# Nanobody substitutions at the interface with a bacterial MGMT family protein

The target was a bacterial protein of the MGMT family, possibly a single domain of it.

Target sequence: MYSLNLKRKGNCFEEVYKVVRNIPEGKVMTYGQISRILGISPRTVGWALHSNKDPVNVPCHRVVNKDGRIAPGYVFGGQGEQRMKLISEGIEFIDDCHVNKSFIVC

The binder was a nanobody (VHH), numbered here sequentially rather than by an antibody scheme.

Starting sequence: EVQLVESGGGLVQPGGSLRLSCAASGGTLSGDSMGWFRQAPGKEREFVAAIDWDDGETAYADSVKGRFTISADNSKNTAYLQMNSLKPEDTAVYYCAKFDFAEVSDWGQGTLVTVSS

The two are predicted to dock like this:
């Protein structure tokens, strides 16, 4: 549970990374879910993910939009790289760029 | 679909100030946000600052907090980055970016900032 004080610390990027770090292999989370957990806008979540400098330990490839769509401009090698990482983790896609929504954590 | 043109880069002494501009054309910015990234020689591009075009919410990288200010002038379709107390490590090509929701949709071509005594 996060307090309003975390929202008031300016950018909350490290708090985004803490949430993302805990997304299990074989699952994904949406920008909206992270937004609700932290009490920050989904745009701020997007800003944080683009600032991530440690993609090995902060698996931002496991973040998708509400429809399961992977990022068109995934910053660590492009959309194809995000897709390949997710497939290697057991994620199933319903088309070239949307994961099956059953893989979104509750 | 949106063209972004950066300006205002140059050579400045440590401790100095510089203001970058990013003029947007060819589309609407309502519902979007604008950001600045930078890339130093031999390094990966890094996030600097972002601003929500509609409500003015901002965020900054820790390395620039308190020194840089992002702002927007909706009447001119322009975002600004005011850079104060510049340090040699701020030397980089600065890129403007437009976010479509949570993802970058457009990049500028960049403007060089050199901080050197």
């Amino acid at each position: 549970m996060y307090s309003l004080n975390l929202k008031r610390k300016g950018n909350c990027f490290e708090e985004v990374y803490k949430v993302v770090r805990n997304i299990p292999e074989g699952k994904v989370m949406t920008y909206g879910q992270i937004s609700r957990i932290l009490g920050i806008s989904p745009r701020t979540v997007g800003w944080a993910l683009h600032s991530n400098k440690d993609p090995v330990n902060v698996p931002c490839h496991r973040v998708v939009n509400k429809d399961g769509r992977i990022a068109p401009g995934y910053v660590f090698g492009g959309q194809g790289e995000q897709r390949m990482k997710l497939i290697s983790e057991g994620i199933e896609f319903i088309d070239d760029c949307h994961v099956n929504k059953s893989f979104i954590v509750c | 679909e949106v063209q972004l043109v950066e300006s205002g880069g140059g050579l400045v002494q440590p401790g100095g100030s510089l203001r970058l501009s990013c003029a947007a054309s060819g589309g609407t910015l309502s519902g979007d946000s604008m950001g600045w990234f930078r890339q130093a020689p031999g390094k990966e591009r890094e996030f600097v600052a972002a601003i929500d075009w509609d409500d003015g919410e901002t965020a900054y990288a820790d390395s620039v907090k308190g020194r840089f200010t992002i702002s927007a002038d909706n009447s001119k379709n322009t975002a600004y980055l005011q850079m104060n107390s510049l340090k040699p490590e701020d030397t980089a090509v600065y890129y403007c970016a437009k976010f479509d929701f949570a993802e970058v949709s457009d990049w500028g071509q960049g403007t060089l900032v050199t901080v050197s005594s």

The site centered on a target helix bearing P42, R43, T44, G46, W47 and H50, with F13, Y31 and the loop residues from N65 to P72 nearby. All structures and binding effects were computed estimates that would require experimental confirmation. Each mutant was built from, and compared with, the current lead, initially the starting design.

## Contacts along the central helix

The first mutant combined D52Y in CDR2 with F99N and E103S in CDR3. Binder D52 had formed a salt bridge with target R43, binder F99 had packed against target W47 and H50, and binder E103 had hydrogen-bonded to target Y31. The mutant was predicted to bind far less avidly than the current lead. It could not be placed reliably, perhaps because charge pairing and aromatic packing were removed together.

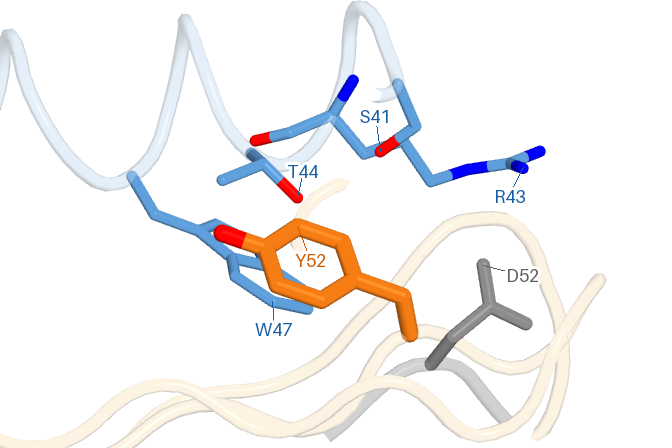
D52Y laid onto the earlier pose near target S41, R43, T44 and W47, with the old side chain gray, the new one orange and target residues blue. Throughout, dashed lines are the polar contacts of just the one model drawn; some don't hold up in repeat predictions, and the text doesn't count them.

D32H in CDR1 was next combined with F99L and V104P. Besides F99, these replaced binder residues that only grazed the target, D32 at target R43 and V104 at target H50. The set made predicted binding weaker and left the pose uncertain. A smaller side chain at 99 or a proline constraining CDR3 could have been responsible.

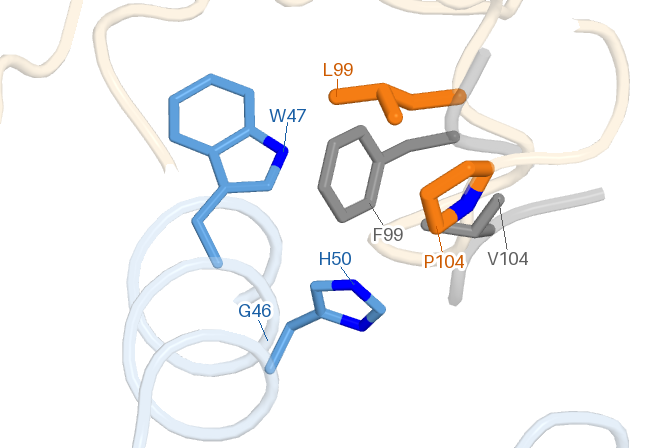
F99L and V104P beside target G46, W47 and H50.

## CDR3 near target P42 and Y31

F101E replaced a binder ring that had packed against target P42. The mutant was a stronger predicted hit and became the current lead. The glutamate only brushed target R43, and binder E57 lost its hydrogen bond to target T44, so direct contacts did not explain the gain. A negative charge near the arginine may have helped.

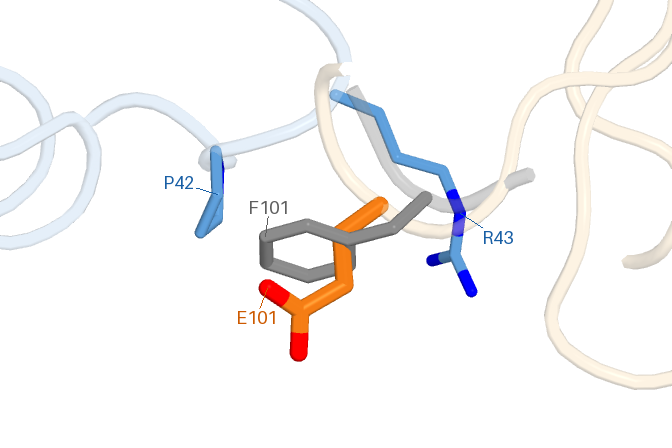
F101E beside target P42 and R43.

A102D altered the neighboring binder alanine, which lay against target Y31. Of the two designs, the current lead was the better predicted binder. The aspartate still touched target Y31, while binder E57 gained a salt bridge to target R43 and binder A59 lost contact with target F13. In this pose, the new carboxylate probably paid a desolvation cost without finding a charged partner.

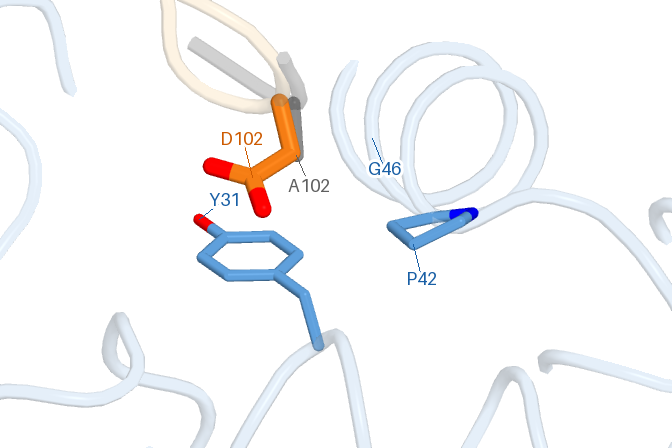
A102D near target Y31, P42 and G46.

A50W, E101D and A102M were then tested together. Binder A50 had rested on target W47, while binder E101 and A102 lay by target R43 and Y31, respectively. Carrying all three, the nanobody was expected to bind far worse than the current lead. No dependable pose emerged; crowding between the two tryptophans was one possible cause.

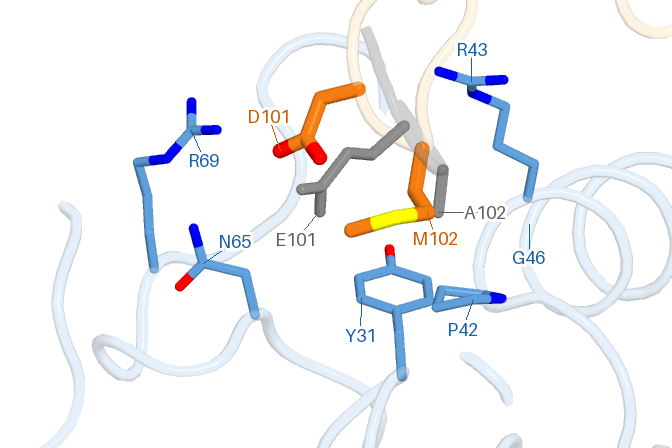
A102M and E101D near target Y31, P42, R43, N65 and R69.

## CDR1 and CDR2 around target W47

S33Y replaced a CDR1 serine that both packed against target W47 and hydrogen-bonded to it. Introduced into the current lead, it produced a large loss in predicted binding. The complex could not be modelled with confidence, suggesting too little room for a ring.

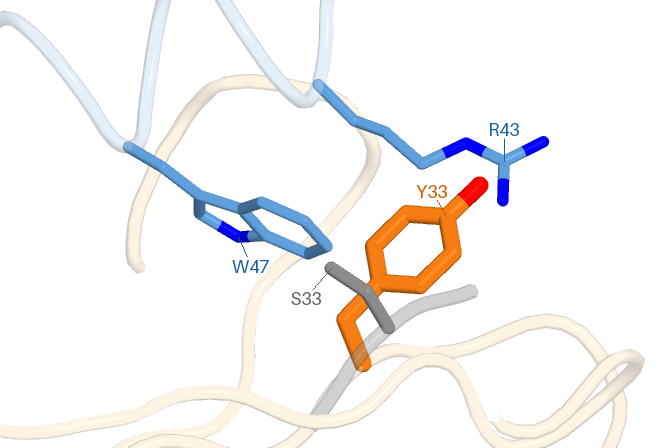
S33Y beside target R43 and W47.

S33D put a short acidic side chain at the same contact with target W47. This mutant was predicted to bind far less avidly than the current lead, and its placement was unresolved. Although target R43 was close, a carboxylate was probably too large or too costly to bury against the indole.

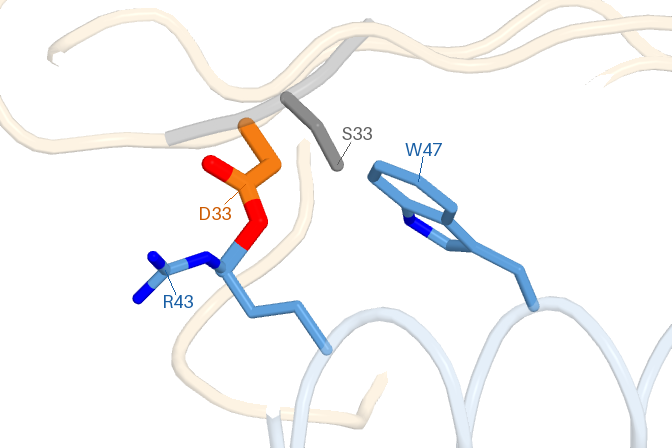
S33D beside target R43 and W47.

E57Q neutralized a CDR2 glutamate that, in the current lead, lightly touched target T44 and W47. It made no appreciable difference to computed binding and was not retained. The glutamine kept only a faint contact with target W47, so the charge appeared dispensable in this pose.

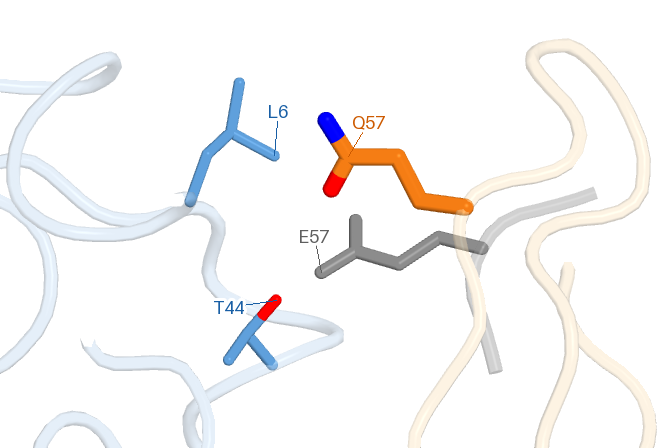
E57Q with target L6 and T44.

A59V enlarged a CDR2 alanine packed against target F13 and W47. The mutant was a weaker predicted hit than the current lead. Valine kept both contacts, and binder E57 gained a salt bridge to target R43. The contacts thus gave no clear explanation, although the branched side chain may have fitted less comfortably.

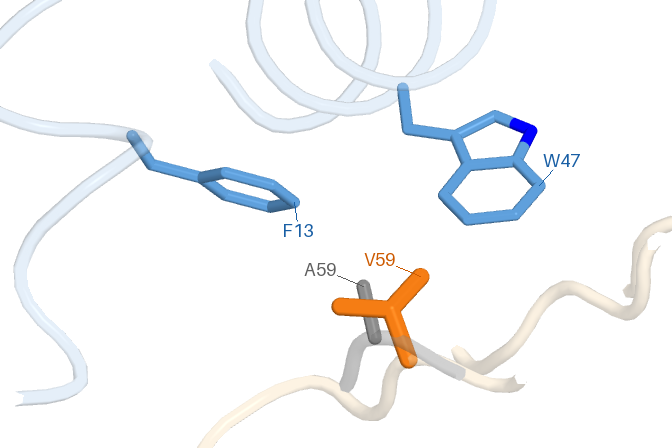
A59V against target F13 and W47.

## The face formed by target R43, G46 and W47

I51L, F99Y and E103Y formed the next mutant. Binder I51 had scarcely reached target W47, binder F99 lay on target W47 and H50, and binder E103 contacted target Y31 and A71. Of the two designs, the current lead was by far the better predicted binder. The mutant lacked a credible pose, possibly through added bulk in CDR3, but the three effects could not be separated.

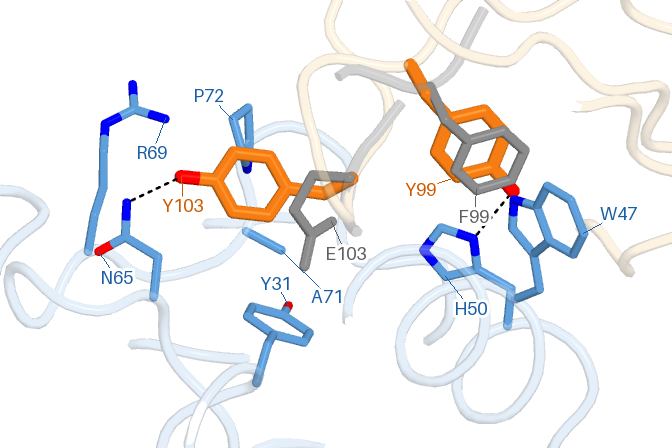
E103Y and F99Y near target Y31, W47, H50, R69 and A71.

F99R alone exchanged the ring on target W47 and H50 for a long, positively charged side chain. Carrying it, the nanobody was predicted to bind better and became the current lead. The arginine packed along target G46 and W47 and hydrogen-bonded to the G46 backbone, apparently supplying both a nonpolar surface and a polar anchor.

The pose also shifted. Binder S33 now packed on target R43, binder F37 reached target W47, and binder D52 hydrogen-bonded to target S41. The losses included the salt bridge between binder E46 and target K53.

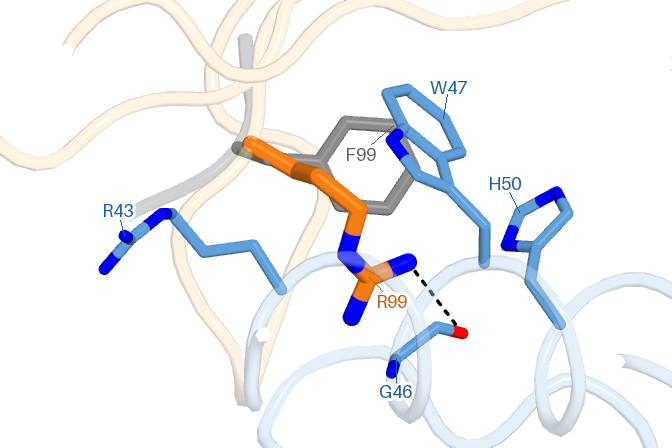
F99R beside target R43, G46, W47 and H50.

S33E, M34V and E101H followed. Binder S33 sat against target R43 and W47, binder M34 grazed target W47, and binder E101 now packed on target Y31, P42 and R43. Together the substitutions produced a large predicted loss in binding, with no reliable pose. This agreed with the earlier intolerance of larger residues at 33, though the other changes may have contributed.

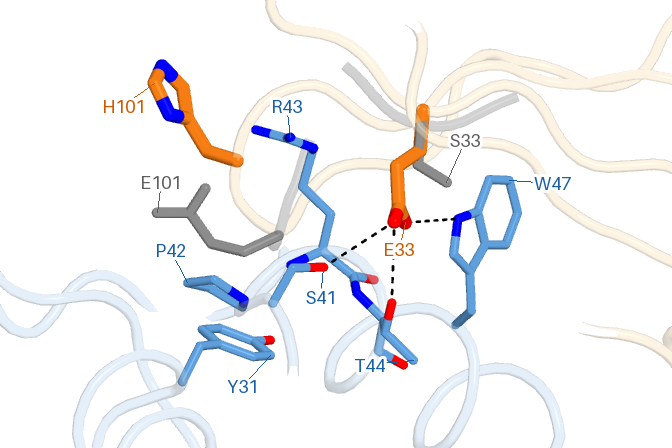
S33E and E101H near target Y31, P42, R43 and W47.

D100N removed the charge from a CDR3 residue in marginal contact with target R43. The mutant was expected to bind much as the current lead did and was not kept. The contact stayed marginal, suggesting little role for this charge, and a new hydrogen bond from binder D62 to target N11 brought no net benefit.

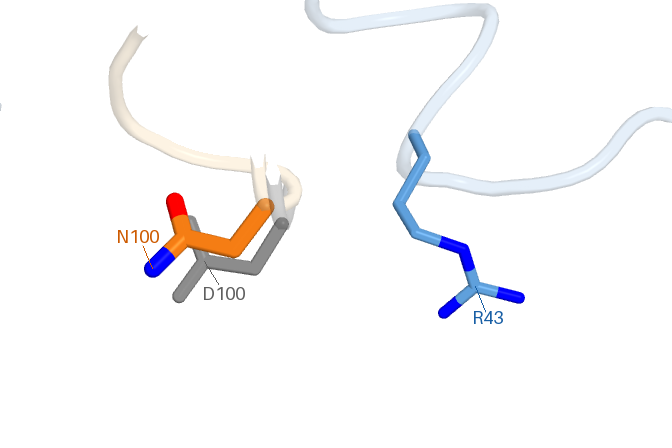
D100N near target R43.

R99I replaced the binder arginine lying along target G46 and W47. It made predicted binding far weaker, and no trustworthy pose was found. Isoleucine could not form the side-chain hydrogen bond to the target backbone. Since phenylalanine had been workable without that bond, the short, branched shape probably also covered target W47 poorly.

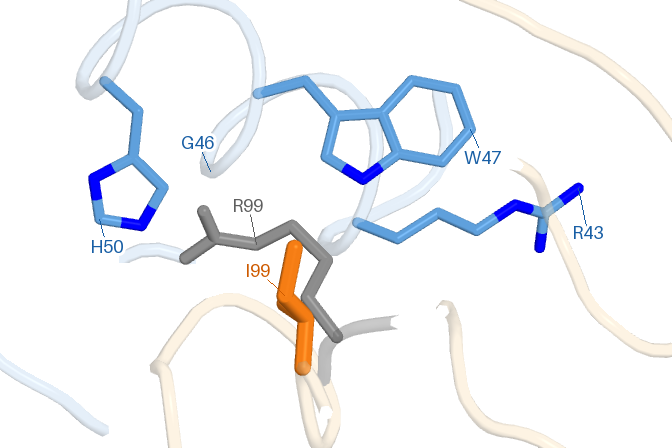
R99I beside target R43, G46, W47 and H50.

## CDR3 and the target loop around R69

D32Y, A102D and V104I were introduced together. Binder A102 had packed on target Y31, whereas binder D32 only skimmed target R43 and binder V104 skimmed target W47 and H50. The mutant was a stronger predicted hit and became the current lead.

Binder D102 hydrogen-bonded to target N65 and formed a salt bridge with target R69, and binder I104 packed against target W47 and H50. Binder Y32 remained peripheral. Elsewhere, binder E103 paired with target R69, while binder D54 and the backbone of binder G31 engaged target R43. No substitution could be credited individually. A102D had been unfavorable earlier, and the pose shift accompanying F99R may have brought its partners within reach.

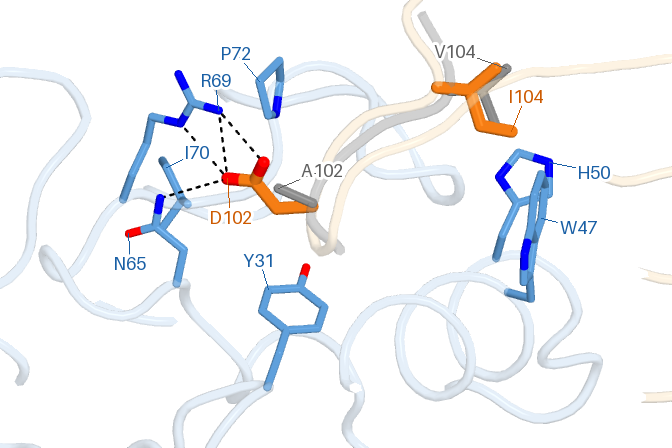
A102D and V104I near target Y31, W47, H50, N65 and R69.

D102W replaced the binder aspartate that engaged target Y31, N65 and R69. Of the two designs, the current lead was predicted to be the better binder. Tryptophan packed against those residues and target P72, but the hydrogen bond and salt bridge disappeared, as did the bridge from binder E103 to target R69. Broader packing apparently did not compensate for the polar interactions.

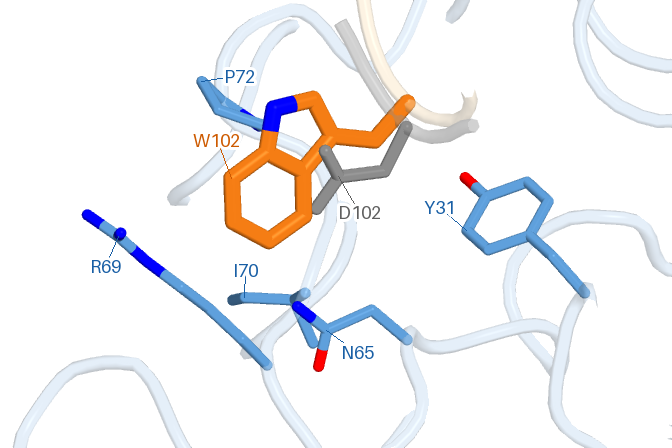
D102W near target Y31, N65, R69 and P72.

## CDR1 against target R43 and W47

S33A removed the hydroxyl from the binder serine that packed on target R43 and W47 and hydrogen-bonded to the latter. Carrying it, the nanobody was predicted to bind like the current lead, which was left unchanged. Alanine preserved the packing, implying that small size mattered more than the hydrogen bond.

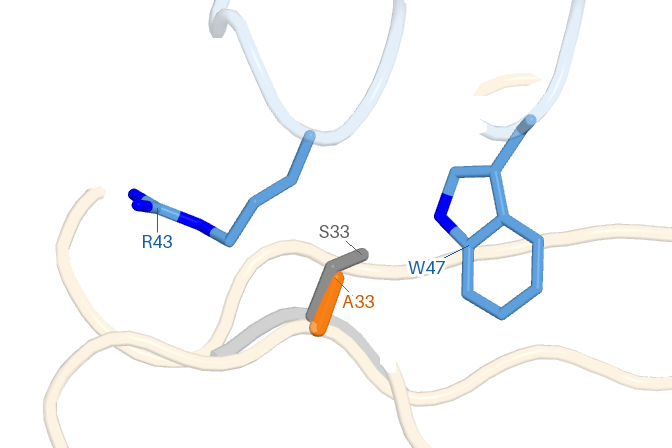
S33A beside target R43 and W47.

S33T instead added a methyl group to that serine, against the same target residues. It produced a large loss in computed binding and left the pose undefined. Because the hydroxyl was retained, the likely cause was a space too tight for even one branch.

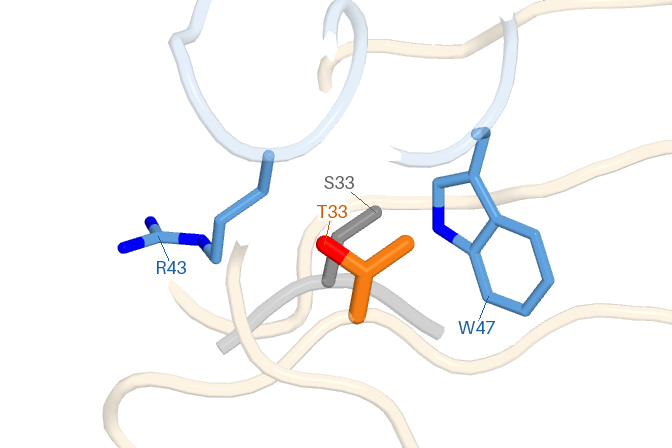
S33T beside target R43 and W47.

S33A was then combined with M34I and D55S. Binder S33 contacted target R43 and W47, binder M34 only brushed target W47, and binder D55 had no consistent target contact. The mutant was predicted to bind more avidly than the current lead and replaced it. Alanine kept the packing, while positions 34 and 55 gained no contacts. As S33A alone had been neutral, the gain presumably involved M34I or D55S, for reasons the contacts did not reveal.

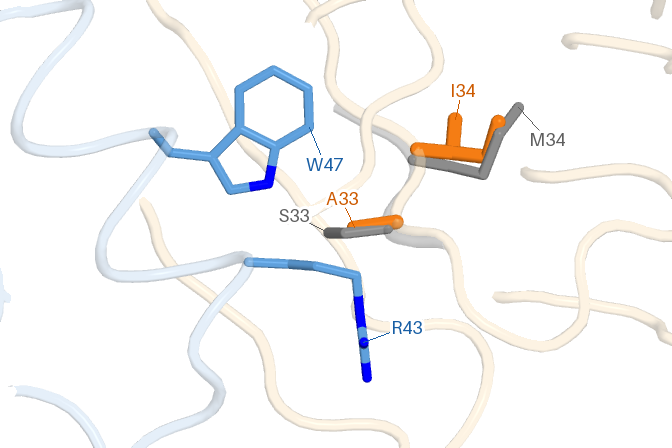
S33A and M34I near target R43 and W47.

## The resulting interface

This last mutant was the best design overall, with a confidently modelled interface and far better predicted binding than the starting nanobody. It carried D32Y, S33A, M34I, D55S, F99R, F101E, A102D and V104I.

Final sequence: EVQLVESGGGLVQPGGSLRLSCAASGGTLSGYAIGWFRQAPGKEREFVAAIDWDSGETAYADSVKGRFTISADNSKNTAYLQMNSLKPEDTAVYYCAKRDEDEISDWGQGTLVTVSS

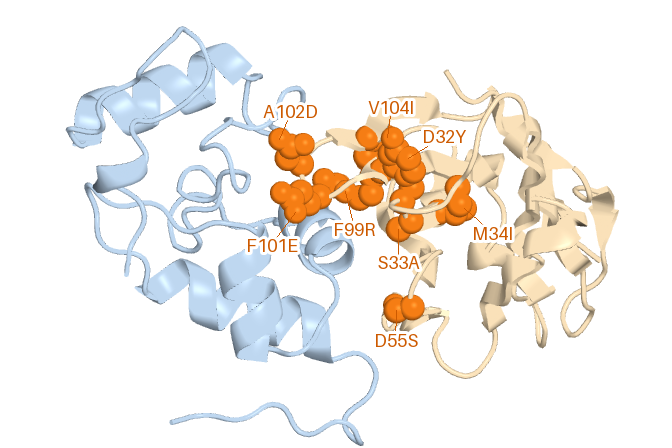
The final complex, with the target pale blue, the binder pale orange and side chains differing from the start as orange spheres.

The predictions favored close packing around target W47, supplied by binder A33, F37, F47, A50, A97, R99 and I104. Binder position 33 needed alanine or serine, and arginine suited position 99, where it reached the backbone of target G46. Around this core, the models favored acidic binder residues: D52 and D54 paired with target R43, D102 and E103 paired with target R69, and E101 lay against target Y31, P42 and N65. Aspartate at 102 appeared useful only when target N65 and R69 were within reach. The predictions argued against anything larger than serine at binder position 33, valine at 59, isoleucine at 99, and trading the polar contacts at 102 for aromatic bulk.